Scientist: The target is an anti-sigma factor antagonist from Actinoplanes, with this sequence: MRPFVSGSPDSEPVTPVTGLTAGGDELTIRLAGELDGSTAPSLRAQLENMIAVGPVQRVLVDLSGVDFCDSATVRVFVVLAAALAGRGAELRLHGARPHIAWLLRRLGAAHLLSER

The starting minibinder is: GPRLVRVFIMFEFDDGVKALAEIEIELNDPDVDPRNPNFRFRLYVGDEDGNPVPEAEARAKAAEALEWIKRYFAERGIPFPPDITVDDIPID

Where do they meet?

Colleague: The binder's first strand pairs with the target's N-terminal strand, around Arg2 to Ser6. The rest of its sheet faces the target's Phe68 to Ser71 and the helix carrying His99, Trp102, Leu103 and Arg106. The structures and binding effects, however plausible, are all computed rather than measured.

Scientist: What happens with Phe8 to Arg and Glu12 to Tyr, in the binder's first strand?

Colleague: The mutant ranks higher and becomes the best design so far. Arg8 keeps the phenylalanine's packing and adds salt bridges to the target's Glu34 and Asp36, while Tyr12 trades a salt bridge with the target's Arg2 for packing. A positive charge plausibly suits that acidic patch, though the two mutations can't be credited separately.

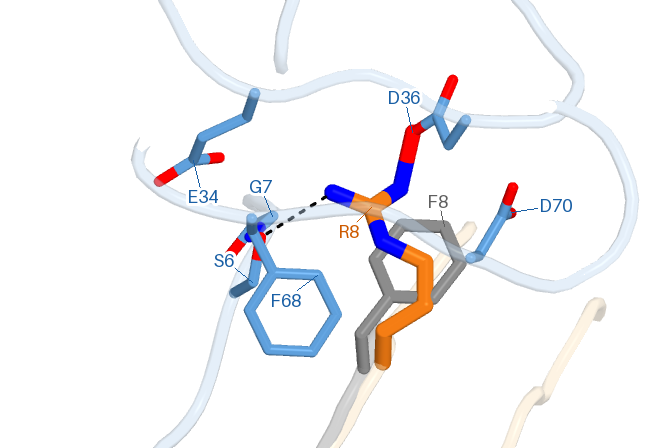
Phe8 to Arg, old side chain gray and new orange, with target residues including Glu34, Asp36 and Asp70 in blue. In every panel, a dashed line is a polar contact in that particular model; the description keeps to bonds found in a majority of the models.

Scientist: And Tyr44 to His, in the third strand?

Colleague: It ranks about the same, so Tyr44 stays. The tyrosine hydrogen-bonds to the target's Ser71 and packs against Ser71 and Leu107. Histidine rests on the target's Leu103 instead, which may compensate.

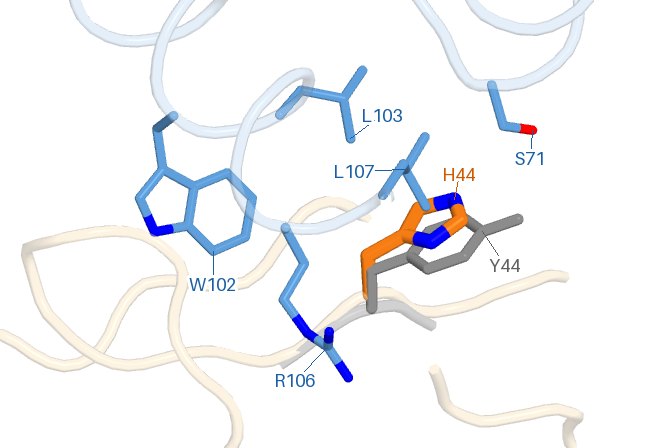
Tyr44 to His, with the target's Ser71, Leu103 and Leu107.

Scientist: What about Leu4 to Val, in the first strand?

Colleague: Predicted binding hardly changes, and Leu4 remains. It only grazes the target's Pro9, so little is lost when valine makes no lasting contact.

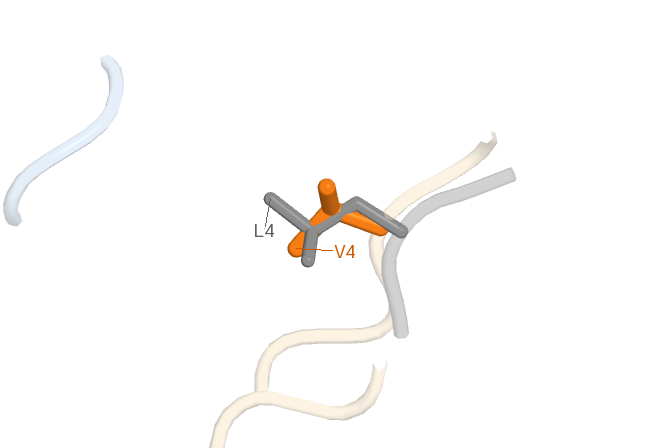
Leu4 to Val, with no target residue near enough to draw.

Scientist: Met10 to Tyr in the first strand, with Gly46 to Tyr in the third?

Colleague: That mutant ranks far lower and has no reliable bound structure. Met10 sits among the target's Phe4, Phe68, His99 and Trp102, while Gly46 skims its Trp102 and Arg106. Either larger side chain could crowd the interface, and this pair doesn't tell us which.

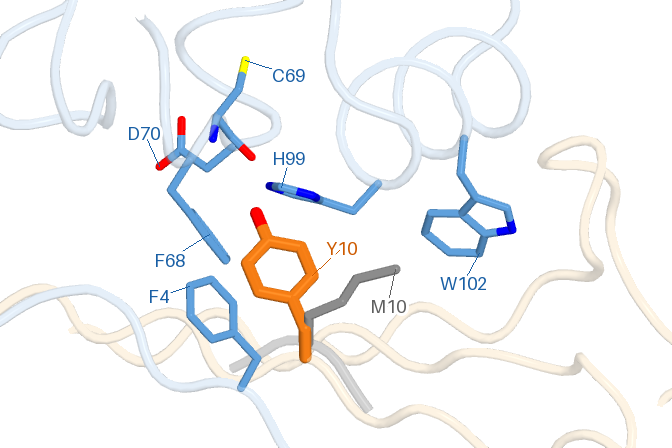
Met10 to Tyr, laid onto the earlier design's pose, with the target's Phe4, Phe68, His99 and Trp102.

Scientist: How does Met10 to Trp fare with Gly50 to Gln, in a loop?

Colleague: The pair is predicted to weaken binding greatly, leaving the binder's placement uncertain. Tryptophan may overfill the aromatic pocket around Met10, or glutamine may not fit where Gly50 brushes the target's Trp102, Arg105 and Arg106.

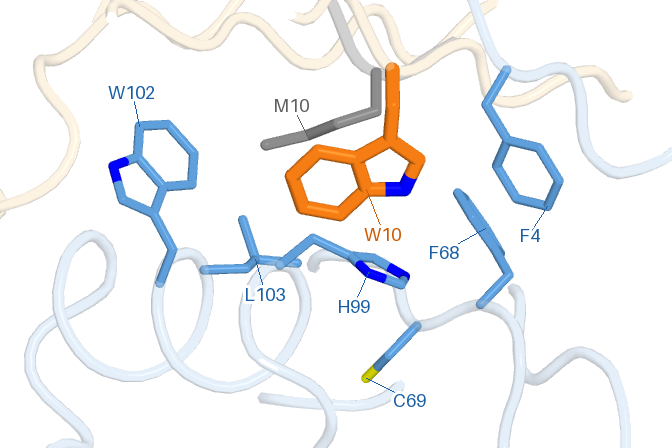
Met10 to Trp, with the target's Phe4, Phe68, His99 and Trp102.

Scientist: And Met10 to Tyr alone?

Colleague: It is predicted to strengthen binding, giving a new best design so far. Tyr10 keeps the backbone pairing with the target's Phe4 and the packing on Phe4, Phe68, His99 and Trp102, and adds a hydrogen bond to the target's Cys69 backbone. Its ring seems to suit the aromatic walls while its hydroxyl finds a polar partner. That points to Gly46 to Tyr as the trouble in the earlier pair.

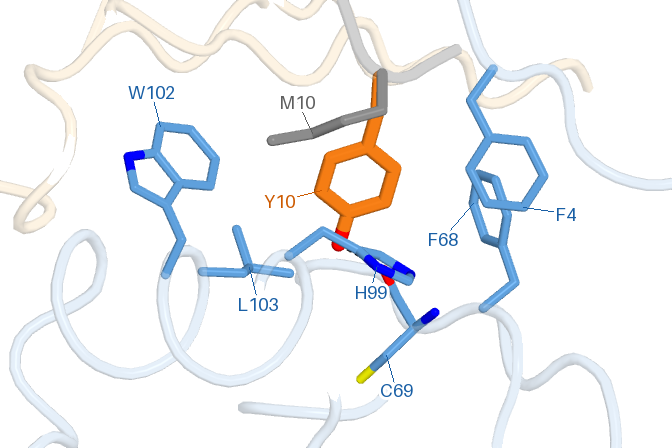
Met10 to Tyr, with the target's Phe4, Phe68, Cys69 and Trp102.

Scientist: What about Glu48 to Tyr in a loop, with Tyr72 to Val in the helix?

Colleague: The ranking falls sharply, and no dependable complex emerges. Glu48 had a backbone hydrogen bond to the target's Arg105, and Tyr72 lay against its Val5. Losing a negative charge near arginines or losing helix packing could each matter.

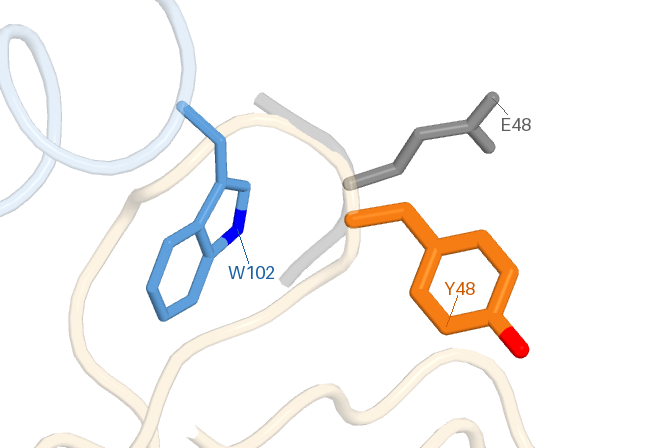
Glu48 to Tyr, with the target's Trp102.

Scientist: Phe11 to Arg, in the first strand?

Colleague: This one ranks far lower. Phe11 covers the target's Met1 and Pro3, but arginine retains only Met1, and the binder's Tyr10 loses its bond to Cys69. That nonpolar patch probably prefers a hydrophobic ring to a charge.

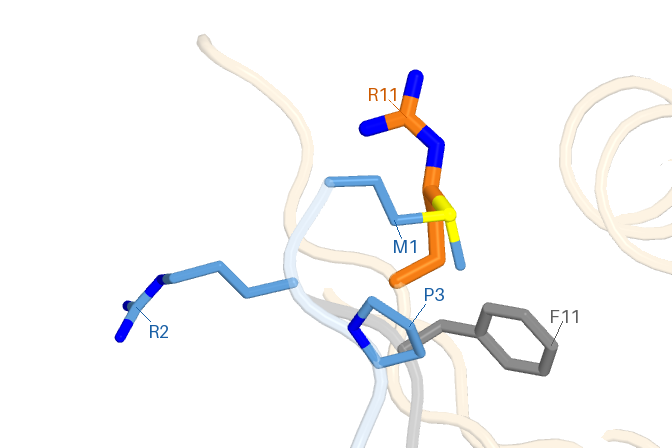
Phe11 to Arg, with the target's Met1, Arg2 and Pro3.

Scientist: What comes of Tyr12 to Ser with Glu64 to Leu, in the helix?

Colleague: The ranking is essentially level, so neither is kept. Ser12 loses the packing on the target's Arg2 and His99 but preserves the backbone pairing with Arg2. Position 64 only brushes the target's Met1 either way. The backbone seems to matter more than the ring at position 12.

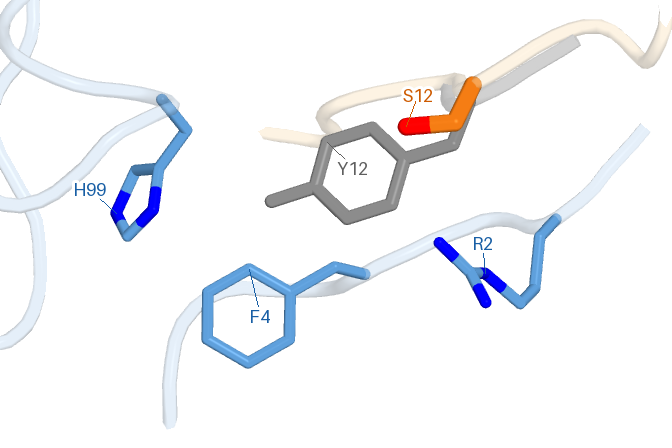
Tyr12 to Ser, with the target's Arg2, Phe4 and His99.

Scientist: And Gly46 to Leu?

Colleague: It is predicted to weaken binding severely, with no trustworthy bound arrangement. Gly46 lies beside the target's Trp102 and Arg106, apparently with no room for a bulky side chain. That fits the earlier result with tyrosine there.

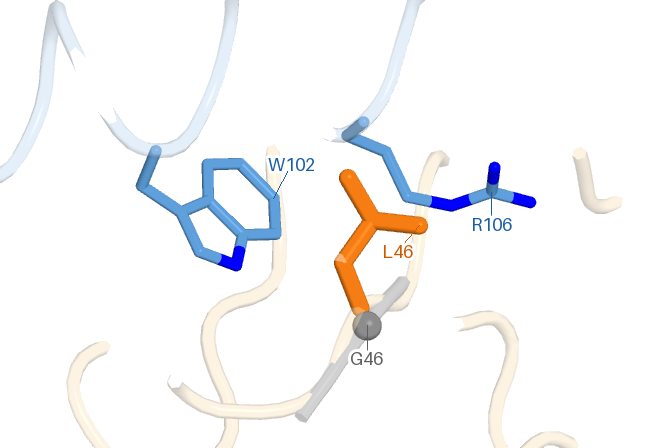
Gly46 to Leu, laid onto the earlier design's pose, with the target's Trp102 and Arg106.

Scientist: How about Arg8 to Tyr?

Colleague: The mutant ranks lower. In the best design so far, Arg8 forms a salt bridge with the target's Asp70. Tyrosine packs here and hydrogen-bonds to the target's Asp70 and Gly37 backbone, but it is neutral. Charge therefore seems more useful than a ring in this acidic area.

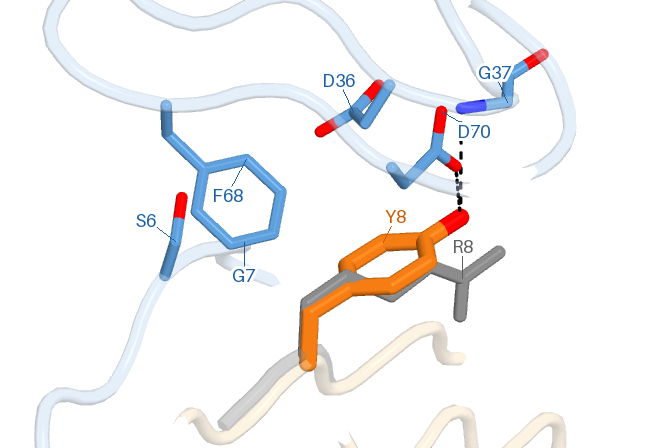
Arg8 to Tyr, with the target's Asp36, Gly37, Phe68 and Asp70.

Scientist: Tyr10 to His?

Colleague: Predicted binding weakens greatly. Histidine still meets the target's Phe4, Phe68 and His99, but loses the Trp102 packing and the Cys69 hydrogen bond. It is probably too short and polar for a pocket that accepts methionine and favors tyrosine.

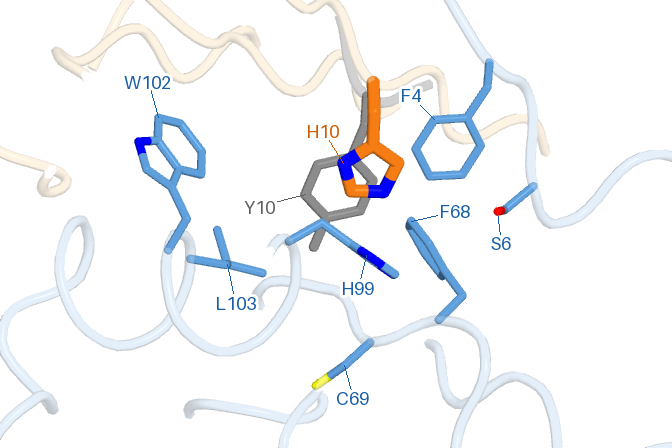
Tyr10 to His, with the target's Phe4, Cys69, His99 and Trp102.

Scientist: What about Leu20 to Ala in the second strand, with Val45 to Ala in the third?

Colleague: Together they rank far lower. Leu20 packs against the target's Asp70 and Leu103, whereas alanine scarcely reaches the surface. Ala45 keeps the backbone hydrogen bond to the target's Arg106. The contacts suggest a gap at position 20, but losing valine could also unsettle the binder's sheet.

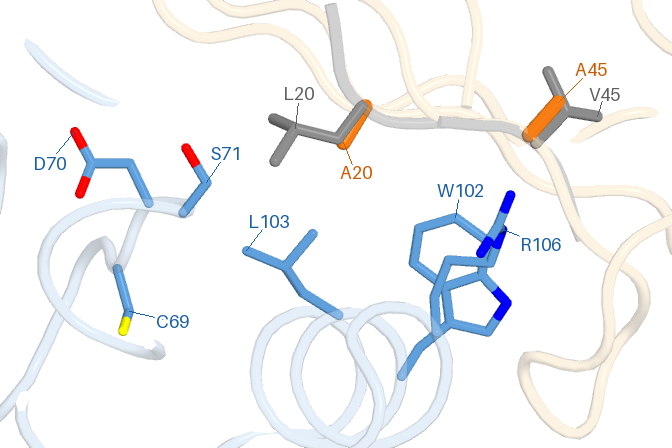
Leu20 to Ala and Val45 to Ala, with the target's Asp70, Leu103 and Arg106.

Scientist: And Ile9 to Glu with Tyr12 to Glu, both in the first strand?

Colleague: This mutant ranks higher and is now the best design so far. Glu9 keeps contact with the target's Pro3, leaves Val5 and hydrogen-bonds to Ser6. Glu12, the starting residue again, keeps its backbone pairing and packs on the target's Phe4. The binder's Arg8 also shifts its backbone pairing from Ser6 to Gly7 and loses the Asp70 salt bridge. The rearranged strands may fit better, but neither mutation is isolated.

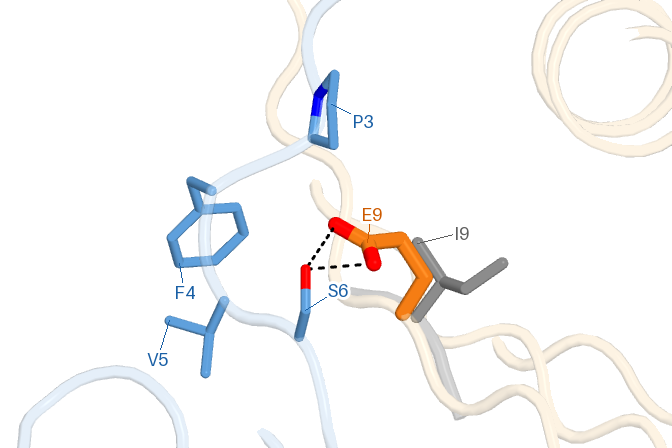
Ile9 to Glu, with the target's Pro3, Val5 and Ser6.

Scientist: Pro52 to Gly in a loop, with Tyr72 to Lys?

Colleague: They are predicted to weaken binding. Pro52 rests against the target's Arg106, which glycine only skims, and Lys72 loses tyrosine's faint contact with the target's Pro9. A more flexible loop may contribute, though the helix change could too.

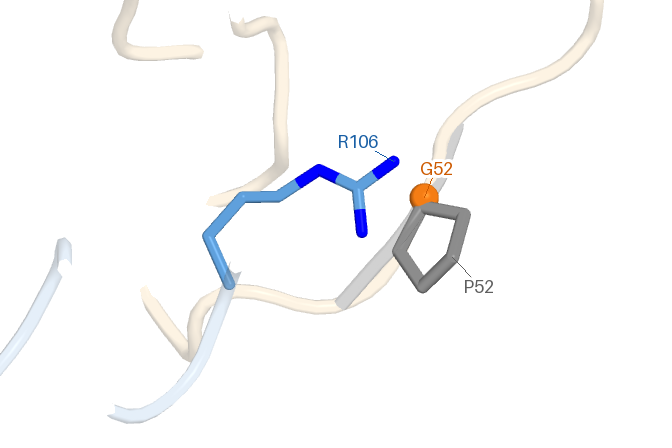
Pro52 to Gly, with the target's Arg106.

Scientist: What does Lys18 to Ile do, in the second strand?

Colleague: It ranks much lower. Lys18 lies against the target's Phe4 and Trp102, while isoleucine reaches only Trp102, and the binder's Arg8 loses its pairing with Gly7. Lysine's long chain probably spans the rings in a way a short, branched one cannot.

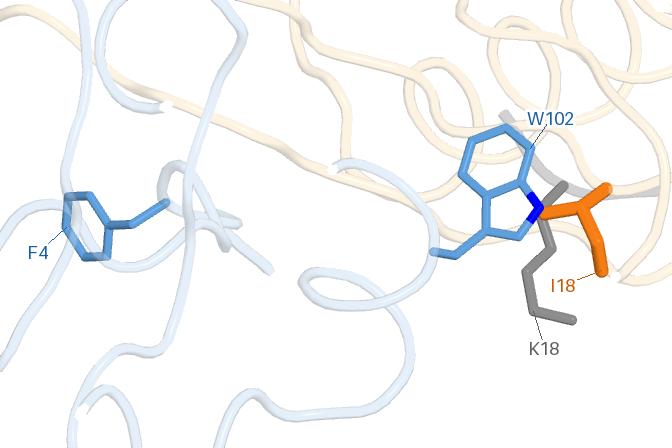
Lys18 to Ile, with the target's Phe4 and Trp102.

Scientist: And Tyr44 to Gly?

Colleague: The predicted loss of binding is large. The hydrogen bond to the target's Ser71 goes, along with the packing on Ser71 and Leu107. Histidine was tolerated without those contacts, so the likelier cost is the emptied space, or glycine loosening the strand.

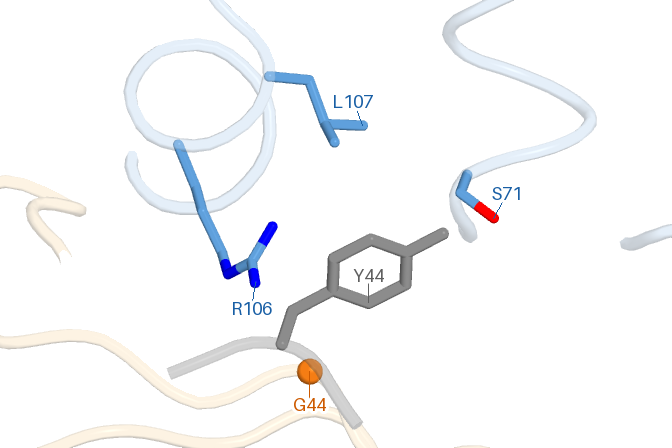
Tyr44 to Gly, with the target's Ser71, Arg106 and Leu107.

Scientist: Val5 to Tyr, in the binder's first strand?

Colleague: The ranking barely moves, and valine stays. It only grazes the target's Asp10, and tyrosine finds no stable partner, so the position looks peripheral.

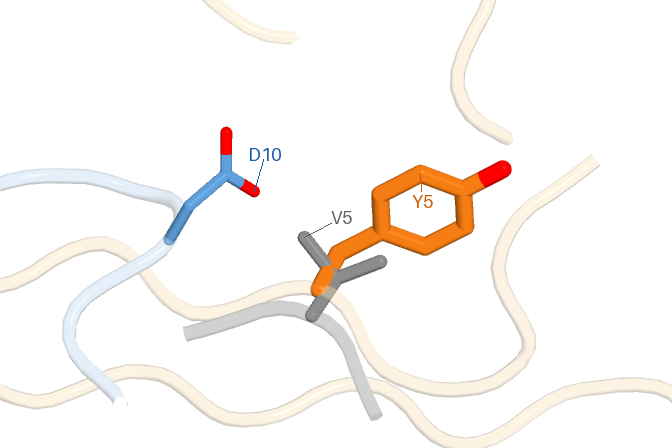
Val5 to Tyr, with the target's Asp10.

Scientist: Which design is best overall?

Colleague: The one carrying Phe8 to Arg, Ile9 to Glu and Met10 to Tyr, with position 12 back at Glu. It ranks far higher than the start, and its interface is predicted with confidence. Its sequence is: GPRLVRVREYFEFDDGVKALAEIEIELNDPDVDPRNPNFRFRLYVGDEDGNPVPEAEARAKAAEALEWIKRYFAERGIPFPPDITVDDIPID

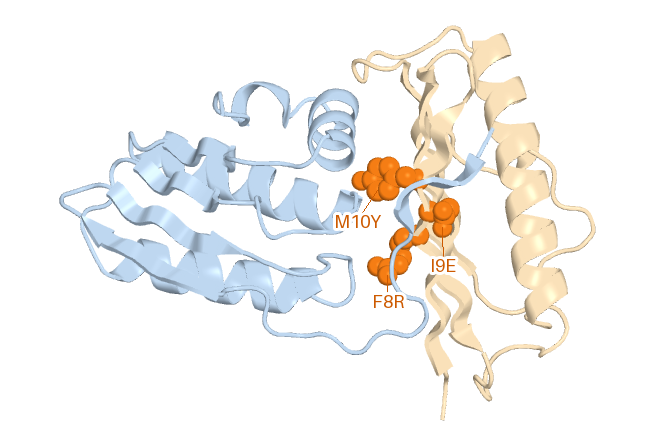
The whole final complex, target pale blue and binder pale orange, with side chains that differ from the start as orange spheres.

Scientist: So what does this target want from a binder?

Colleague: The predictions favor a strand paired with the target's N-terminal backbone. Along it, they favor arginine at binder position 8, by the target's Glu34 and Asp36; tyrosine at 10, filling the aromatic pocket and reaching the Cys69 backbone; and a hydrophobic ring at 11, over Met1 and Pro3. Glutamates at 9 and 12 are favored as a pair.

Elsewhere on the binder, they favor a long lysine at 18 across the target's Phe4 and Trp102, a ring at 44 and glycine at 46. Leu20 and Pro52 look worth keeping, although each was changed only alongside another mutation. Binder positions 4 and 5 appear tolerant. The things to avoid are bulk at 46, histidine at 10, arginine at 11, losing the charge at 8, and shortening 18 or stripping the side chain from 44.